# A nanobody against a ref(2)P-like protein

The target is the ref(2)P-like protein of Anastrepha ludens, possibly a single domain of it.

Target sequence: MTPLKITFANAIRKLNFYIRNRPQDYECLKQQLDYHLFGRRNLPKCELELYWIDQDSDEIYVLNSDDYIVFQYKCGAEGHLFAVPKAVKNEGKET

Starting nanobody, numbered sequentially rather than by an antibody scheme: QVQLVESGGGLVQAGGSLRLSCAASGSIYKLVYMGWYRQAPGKQREVVATSLLNGSINYADSVKGRFTISRDNDKNTVDLQMNNLKPEDTADYYCRAMTEDRGGDYYSYWGQGTQVTVSS

Computed backbone of the complex, before any changes:
Amino acid sequence: MTPLKITFANAIRKLNFYIRNRPQDYECLKQQLDYHLFGRRNLPKCELELYWIDQDSDEIYVLNSDDYIVFQYKCGAEGHLFAVPKAVKNEGKET
Amino acid sequence: QVQLVESGGGLVQAGGSLRLSCAASGSIYKLVYMGWYRQAPGKQREVVATSLLNGSINYADSVKGRFTISRDNDKNTVDLQMNNLKPEDTADYYCRAMTEDRGGDYYSYWGQGTQVTVSS
Repeated sequence: MTPLKITFANAIRKLNFYIRNRPQDYECLKQQLDYHLFGRRNLPKCELELYWIDQDSDEIYVLNSDDYIVFQYKCGAEGHLFAVPKAVKNEGKET
Repeated sequence: QVQLVESGGGLVQAGGSLRLSCAASGSIYKLVYMGWYRQAPGKQREVVATSLLNGSINYADSVKGRFTISRDNDKNTVDLQMNNLKPEDTADYYCRAMTEDRGGDYYSYWGQGTQVTVSS
């Protein structure tokens, strides 16, 4: 059993929690984040930007399934992902 | 530049066993990930078992205790031993691999799949 630490932050809240069983793939990761943030904690549903911090202190983004595999390979037993709401374009509806 | 060839699929009665194999060939520096996925008719593709070069192995809950993933780093193969098969294991099974080249870049590959049918 290998946990995954999640730090979520938006303009109002910062949350830290563990996903007890590390998601095996990117789709499972998205489902677990949806459950923990938008289900259990009832935060407003939004798209998330995900990243981790590598050994050089660089932010490495997880945009797809391949990026998540690289994360799993590099982080070993102590994995930590950061989740922030993705910036959205204003799609031109003037209201 | 890397090719994945799956084998071992077929028809088996419930309670039986099958062994799937996936061989990666081509110019390979590091094979950092090999895994098995499956897709049943009308369902989304799901992860079954994964093996990372760092030694991490994971299974879907539905197959824990029945399936065993193993890899041979000398042959660049990954096998999936499937025991106590159930009709719900019926699916197309796909191999996936990720390589790292000498420059530190990563590349992902999928096999074409092998059909497993478990009759009741």

Every structure and change in binding described here is a computed prediction, not a measurement.

## 1. Leu53 and Asn54

Phenylalanine in place of both Leu53 and Asn54, in the binder's CDR2, is predicted to diminish binding. Asn54 lies against target Tyr73 and hydrogen-bonds to its backbone, while Leu53 only grazes it. Neither phenylalanine finds a lasting contact, so the added hydrophobic surface appears to go unused.

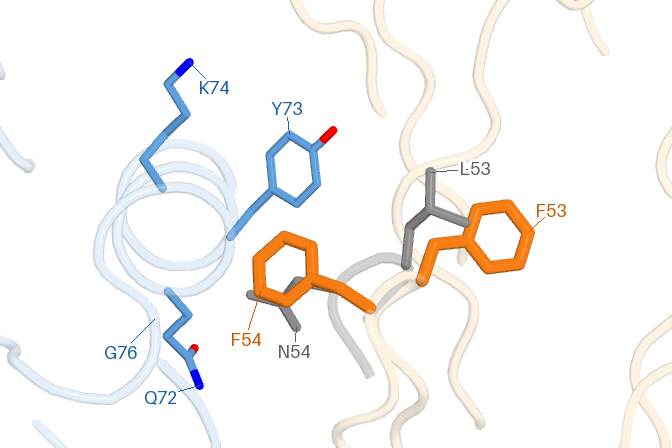
Phenylalanines (orange) in place of Leu53 and Asn54 (gray), with target Gln72, Tyr73, Lys74 and Gly76 (blue). Dashes in these pictures mark polar contacts in a single prediction; the discussion ignores those that don't recur across predictions.

## 2. Asn54, Tyr59 and Tyr106

This variant has glutamine in place of Asn54, aspartate in place of Tyr59 and threonine in place of Tyr106, and is predicted to diminish binding. Positions 54 and 106 both lose target Tyr73, although Thr106 still meets target Val70 and Asp59 keeps its backbone bond to target Gln24. Binder Glu100 picks up Tyr73 and a salt bridge to target Lys74, apparently without making up the loss.

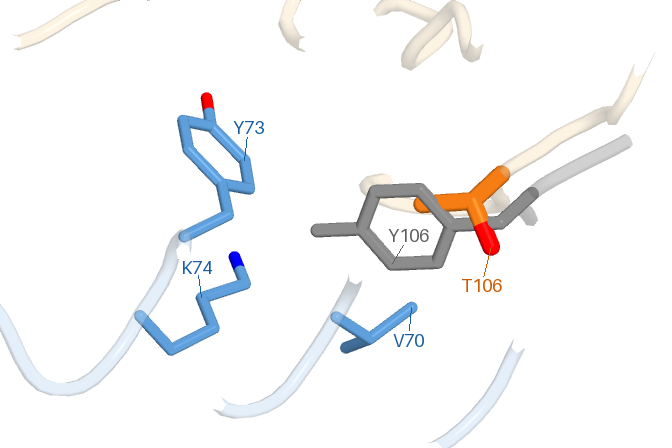
Threonine in place of Tyr106, with target Val70, Tyr73 and Lys74.

## 3. Leu52 and Tyr106

With isoleucine in place of Leu52 and histidine in place of Tyr106, predicted binding is essentially unchanged. Isoleucine covers target Gln72 and Tyr73 as its isomer does, while histidine keeps target Val70 but not Tyr73. Binder Asn54 gains a hydrogen bond to the Gln72 backbone as binder Ala60 loses its bond to target Gln24, a trade that may roughly balance. The parent sequence is retained.

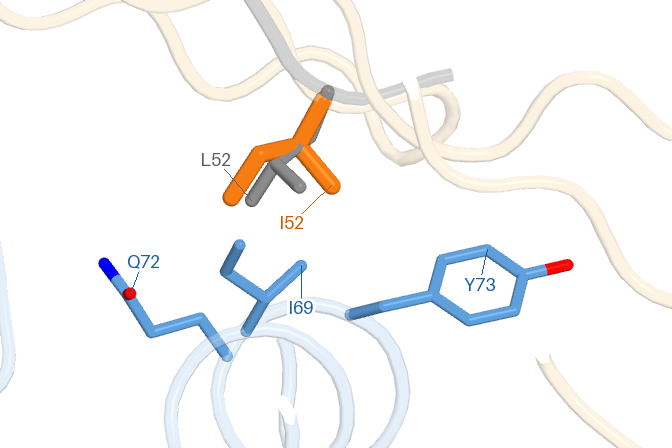
Isoleucine in place of Leu52, with target Ile69, Gln72 and Tyr73.

## 4. Tyr106

Leucine in place of Tyr106 is predicted to diminish binding sharply. The CDR3 tyrosine spans Val70 and Tyr73 on a target helix, whereas the variant cannot be placed reliably on the target. Hydrophobicity alone seems insufficient here, and a flat ring may fit better than a branched chain.

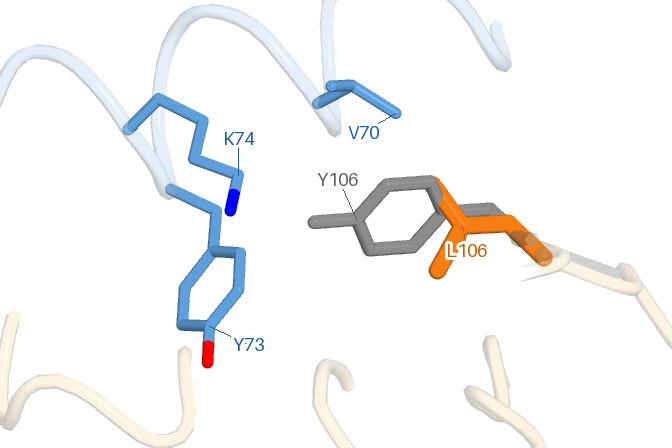
Leucine in place of Tyr106, with target Val70, Tyr73 and Lys74.

## 5. Tyr106

Serine in place of Tyr106 is predicted to diminish binding greatly. No dependable binding arrangement emerges. A small polar side chain probably cannot cover target Val70 and Tyr73, even though it shares tyrosine's hydroxyl group.

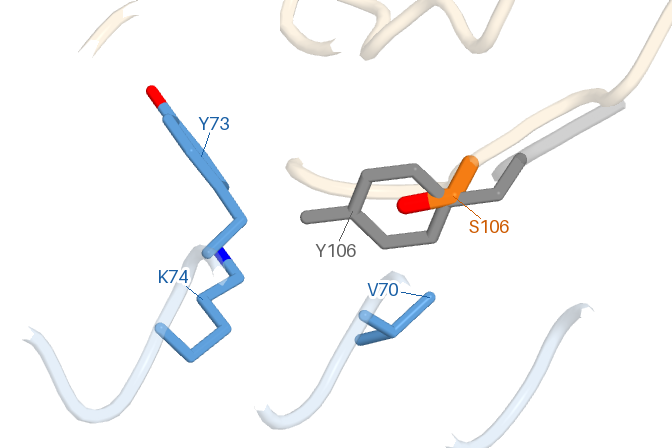
Serine in place of Tyr106, with target Val70, Tyr73 and Lys74.

## 6. Val32, Leu52 and Asn54

Putting tryptophan in place of each of Val32, Leu52 and Asn54 is predicted to diminish binding severely. The original residues all gather around target Tyr73. So many indole rings may crowd that space, but the variant's placement is too uncertain to show a clash or implicate any one mutation.

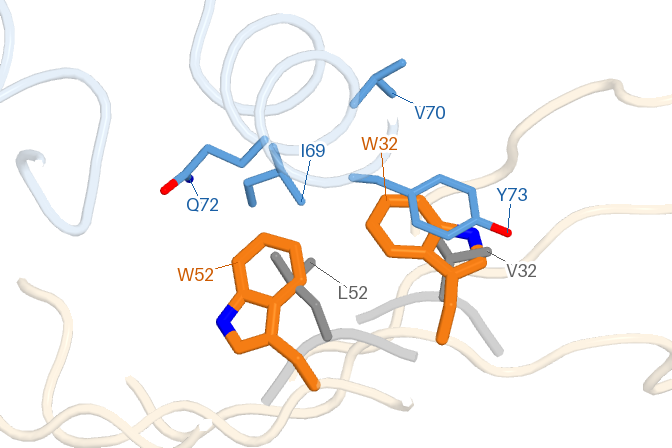
Tryptophans in place of Val32 and Leu52, with target Ile69, Val70, Gln72 and Tyr73.

## 7. Val32 and Tyr33

In CDR1, phenylalanine in place of both Val32 and Tyr33 is predicted to diminish binding. Phe32 reaches target Val70 as well as Tyr73, and Phe33 stays on target Ile69. However, binder Met98 loses Val70, and hydrogen bonds from binder Ala60 to target Gln24 and binder Ser108 to target Asp66 disappear. The larger residue may gain its contact at its neighbours' expense.

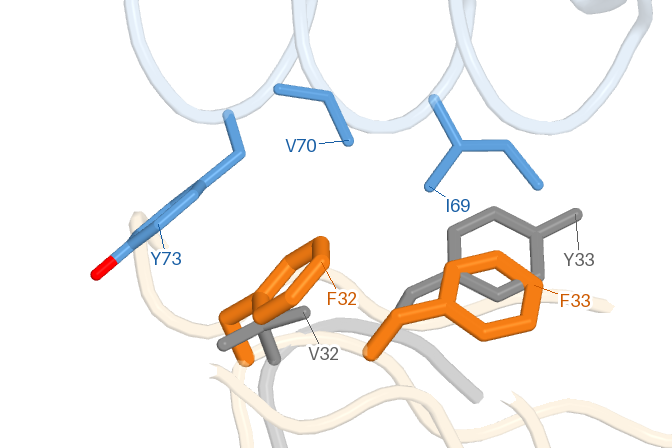
Phenylalanines in place of Val32 and Tyr33, with target Ile69, Val70 and Tyr73.

## 8. Val32, Asn58 and Tyr59

Isoleucine in place of Val32, aspartate in place of Asn58 and threonine in place of Tyr59 are together predicted to boost binding. The contacts do not explain why. Ile32 still meets target Tyr73, Asp58 holds target Gln24 as asparagine does, and Thr59 actually loses its backbone bond to Gln24. All three mutations enter the parent sequence.

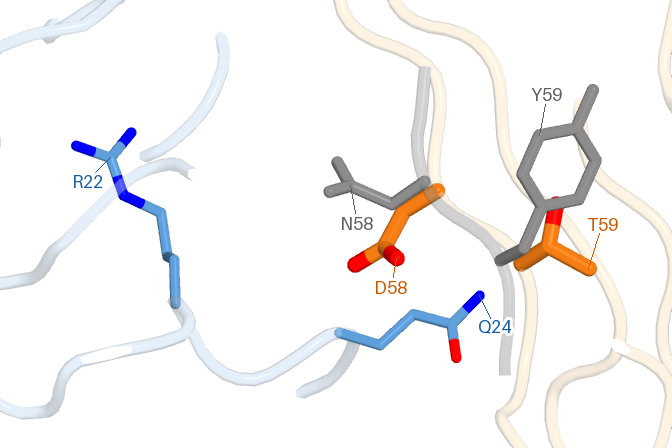
Aspartate in place of Asn58 and threonine in place of Tyr59, with target Arg22 and Gln24.

## 9. Glu100 and Ser108

A variant with valine in place of Glu100 and arginine in place of Ser108 is predicted to diminish binding greatly. In the parent sequence, Glu100 merely brushes target Tyr73, while Ser108 hydrogen-bonds to target Asp66. The variant has no reliable bound structure. Arginine complements aspartate in charge but may be too long here, though its effect cannot be separated from valine's.

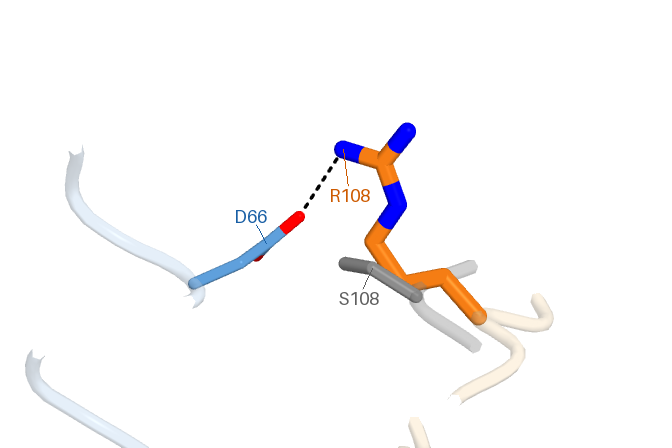
Arginine in place of Ser108, with target Asp66.

## 10. Asn54

Lysine in place of Asn54 leaves predicted binding about the same. The hydrogen bond to the backbone of target Tyr73 goes, and lysine forms nothing lasting instead. That bond therefore seems dispensable, and its loss alone is unlikely to explain variants 1 and 2. The parent sequence keeps asparagine.

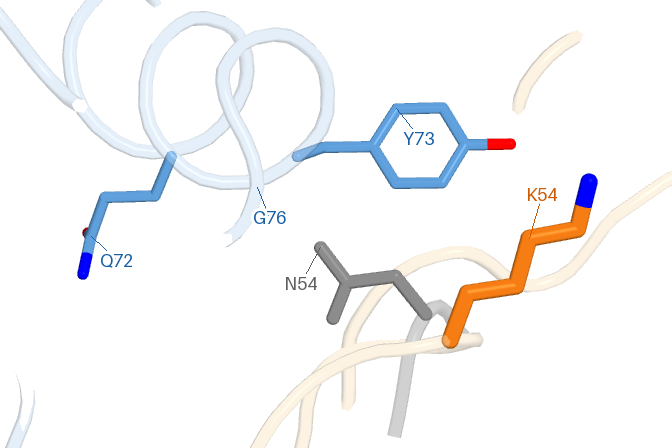
Lysine in place of Asn54, with target Gln72, Tyr73 and Gly76.

## 11. Asp58, Thr59 and Ser108

Asparagine in place of both Asp58 and Thr59, with glutamine in place of Ser108, is predicted to diminish binding sharply. The original residues face target Gln24 and Asp66, and the variant cannot be positioned with confidence. As in variant 9, a longer side chain replaces Ser108, which suggests limited room beside Asp66 without proving it.

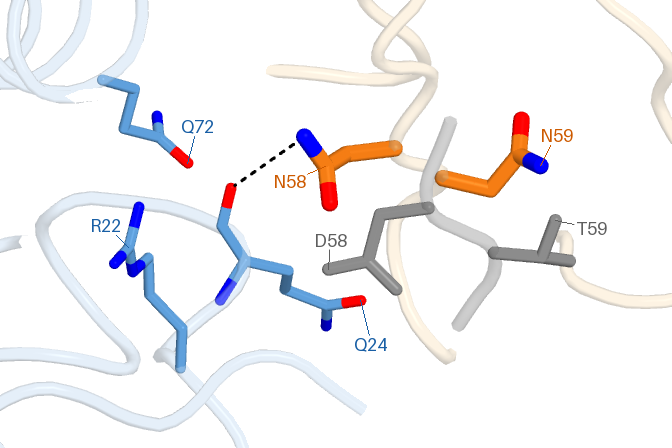
Asparagines in place of Asp58 and Thr59, with target Arg22, Gln24 and Gln72.

## 12. Tyr33

On its own, asparagine in place of Tyr33 is predicted to diminish binding severely. The tyrosine rests against target Ile69, and without it no convincing complex is found. A short amide is probably a poor substitute for an aromatic face over this hydrophobic side chain.

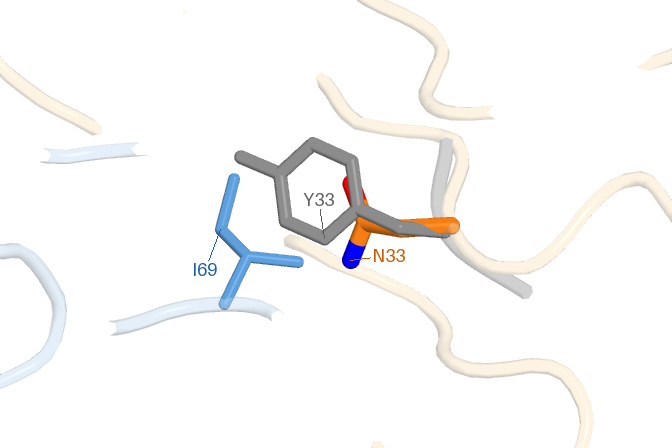
Asparagine in place of Tyr33, with target Ile69.

## 13. Leu53 and Arg96

Combining methionine in place of Leu53 with glycine in place of Arg96 is predicted to diminish binding greatly. Position 53 has little contact before or after, but glycine forfeits arginine's salt bridge to target Asp66 and hydrogen bond to target Ser65. The binder shifts, losing contacts with target Gln24 and Tyr73 and leaving Gly96 just within reach of target Gln31. Arginine's removal is the likelier cause.

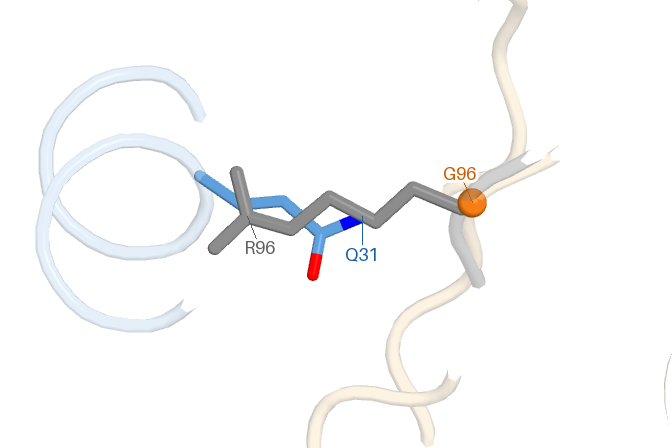
Glycine in place of Arg96, with target Gln31 and the old binder overlaid on the new pose.

## 14. Thr50 and Leu52

This variant, with glutamine in place of Thr50 and phenylalanine in place of Leu52, is predicted to boost binding. Threonine scarcely reaches target Gln24, whereas the longer glutamine hydrogen-bonds to its backbone. Phenylalanine keeps target Gln72 and Tyr73 and extends to Ile69. A binder backbone bond to Gln24 also moves from Asp58 to Thr59. Either mutation may help by closing a gap, and both are carried forward.

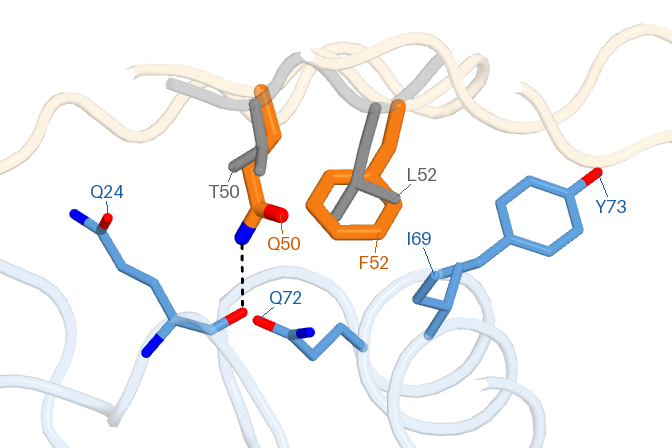
Glutamine in place of Thr50 and phenylalanine in place of Leu52, with target Gln24, Ile69, Gln72 and Tyr73.

## 15. Ser56

Leucine in place of Ser56 is predicted to boost binding. Serine only skims target Arg22 and Gly76, while leucine settles against Gly76, whose lack of a side chain allows a close approach. Binder Asp58 now forms a salt bridge with Arg22, binder Asn54 bonds to the target's Gln72 backbone, and binder Tyr106 regains target Tyr73. The benefit may thus include better seating of the wider interface. Leu56 joins the parent sequence.

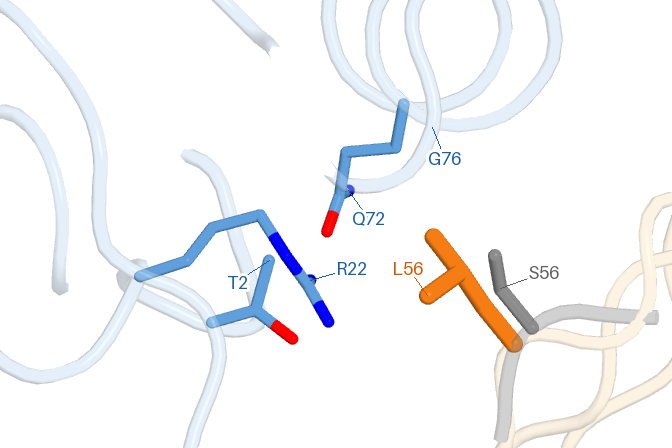
Leucine in place of Ser56, with target Thr2, Arg22, Gln72 and Gly76.

## 16. Ile32

Methionine in place of Ile32 is predicted to diminish binding. It touches target Ile69 and Val70 in addition to Tyr73, but binder Met98 loses Val70, as in variant 7. The salt bridge to target Arg22 and the bond to the target's Gln72 backbone also vanish. Extra reach at position 32 appears to disturb contacts worth more than those it adds.

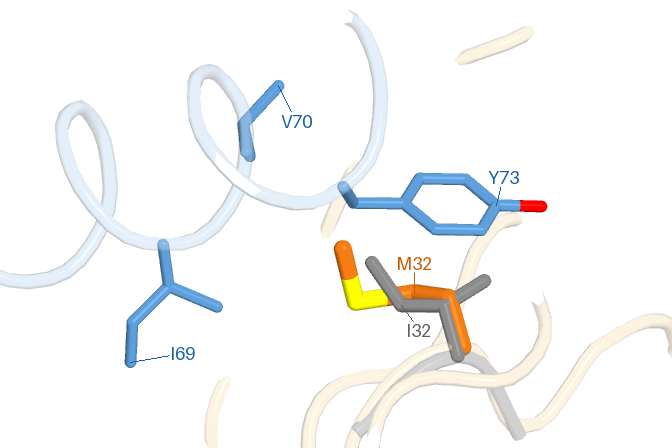
Methionine in place of Ile32, with target Ile69, Val70 and Tyr73.

## 17. Tyr33, Asp58 and Arg96

Arginine in place of Tyr33, together with phenylalanine in place of both Asp58 and Arg96, is predicted to diminish binding sharply. Positions 33 and 96 still meet target Ile69, and Phe58 spreads over target Thr2, Arg22, Gln24 and Gln72. Gone are the salt bridges to target Arg22 and Asp66 and the hydrogen bond to Ser65. Broader packing seems not to replace matched charges, though Arg33 may also be costly.

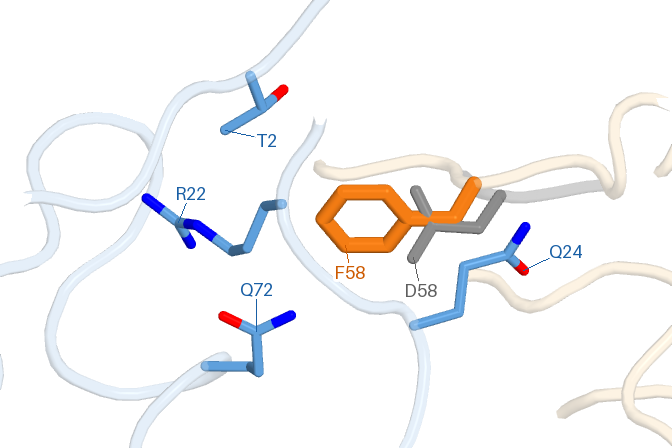
Phenylalanine in place of Asp58, with target Thr2, Arg22, Gln24 and Gln72.

## 18. Asp58, Met98 and Tyr106

Leucine in place of Asp58, arginine in place of Met98 and phenylalanine in place of Tyr106 are predicted to diminish binding greatly. Leu58 loses target Gln24 and the salt bridge to target Arg22, and Phe106 keeps target Val70 but not Tyr73. Arg98 retains methionine's contacts and adds a salt bridge and hydrogen bond to target Asp66. These evidently fail to compensate, perhaps because arginine also brings charge near hydrophobic Ile69 and Val70.

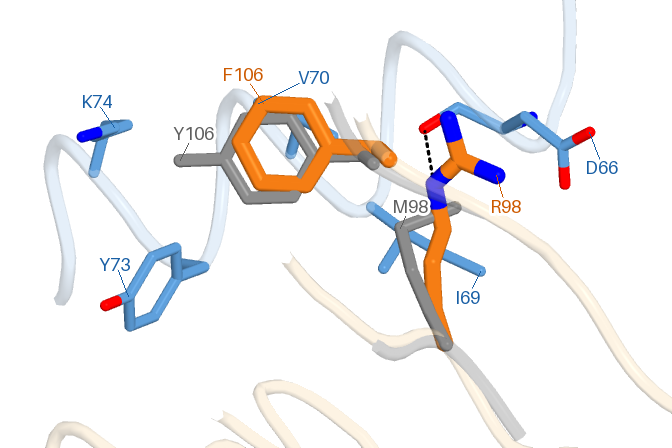
Arginine in place of Met98 and phenylalanine in place of Tyr106, with target Asp66, Ile69, Val70 and Tyr73.

## 19. Tyr33 and Arg96

With phenylalanine in place of Tyr33 and glycine in place of Arg96, the variant is predicted to diminish binding. Phe33 preserves the contact with target Ile69, but glycine gives up arginine's hold on target Ser65, Asp66 and Ile69. The missing arginine is again the probable cause, although it is never tested alone.

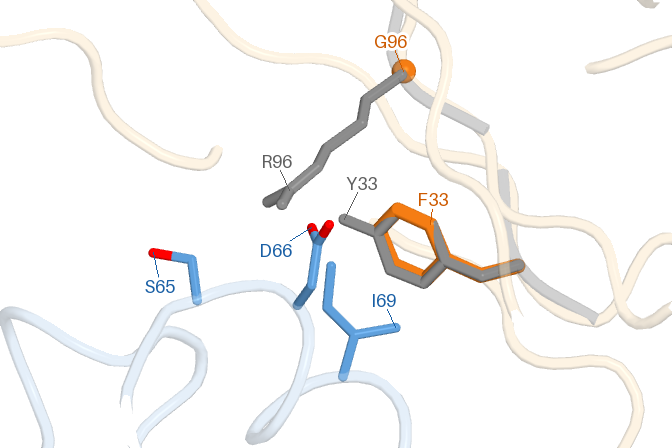
Phenylalanine in place of Tyr33 and glycine in place of Arg96, with target Ser65, Asp66 and Ile69.

## What the target asks of a binder

The best design is variant 15, which carries Ile32, Gln50, Phe52, Leu56, Asp58 and Thr59. Together these mutations are predicted to boost binding greatly over the starting nanobody, and the interface is modelled with confidence.

Final sequence: QVQLVESGGGLVQAGGSLRLSCAASGSIYKLIYMGWYRQAPGKQREVVAQSFLNGLIDTADSVKGRFTISRDNDKNTVDLQMNNLKPEDTADYYCRAMTEDRGGDYYSYWGQGTQVTVSS

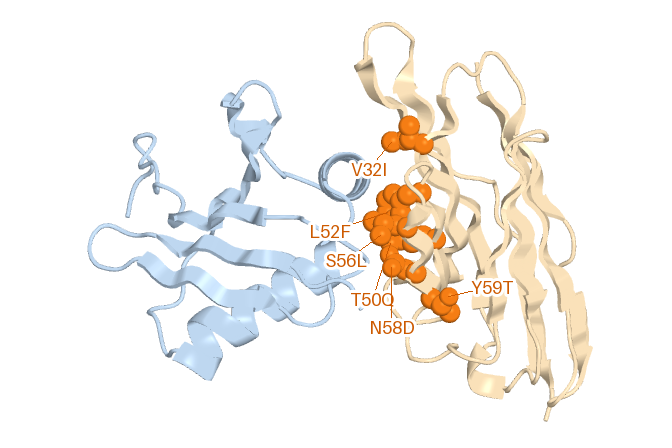
The final complex, with the target pale blue, the binder pale orange and the side chains that differ from the start as orange spheres.

The predictions favor covering the target's helical patch of Ile69, Val70 and Tyr73 with aromatic rings at binder positions 33, 52 and 106, supported by Met98 and a compact, branched residue at 32. Around this patch they favor matched polar partners: binder Arg96 and a small Ser108 for target Asp66, and binder Asp58 for target Arg22. They also favor enough reach to close gaps, with Gln50 meeting the target's Gln24 backbone and Leu56 meeting its Gly76. Position 54 tolerates at least lysine.

The predictions disfavor losing the rings at 33 and 106, lengthening residue 32, and combinations that crowd target Tyr73, enlarge residue 108 or remove the salt bridges. An added contact tends to be favored when the existing network survives around it.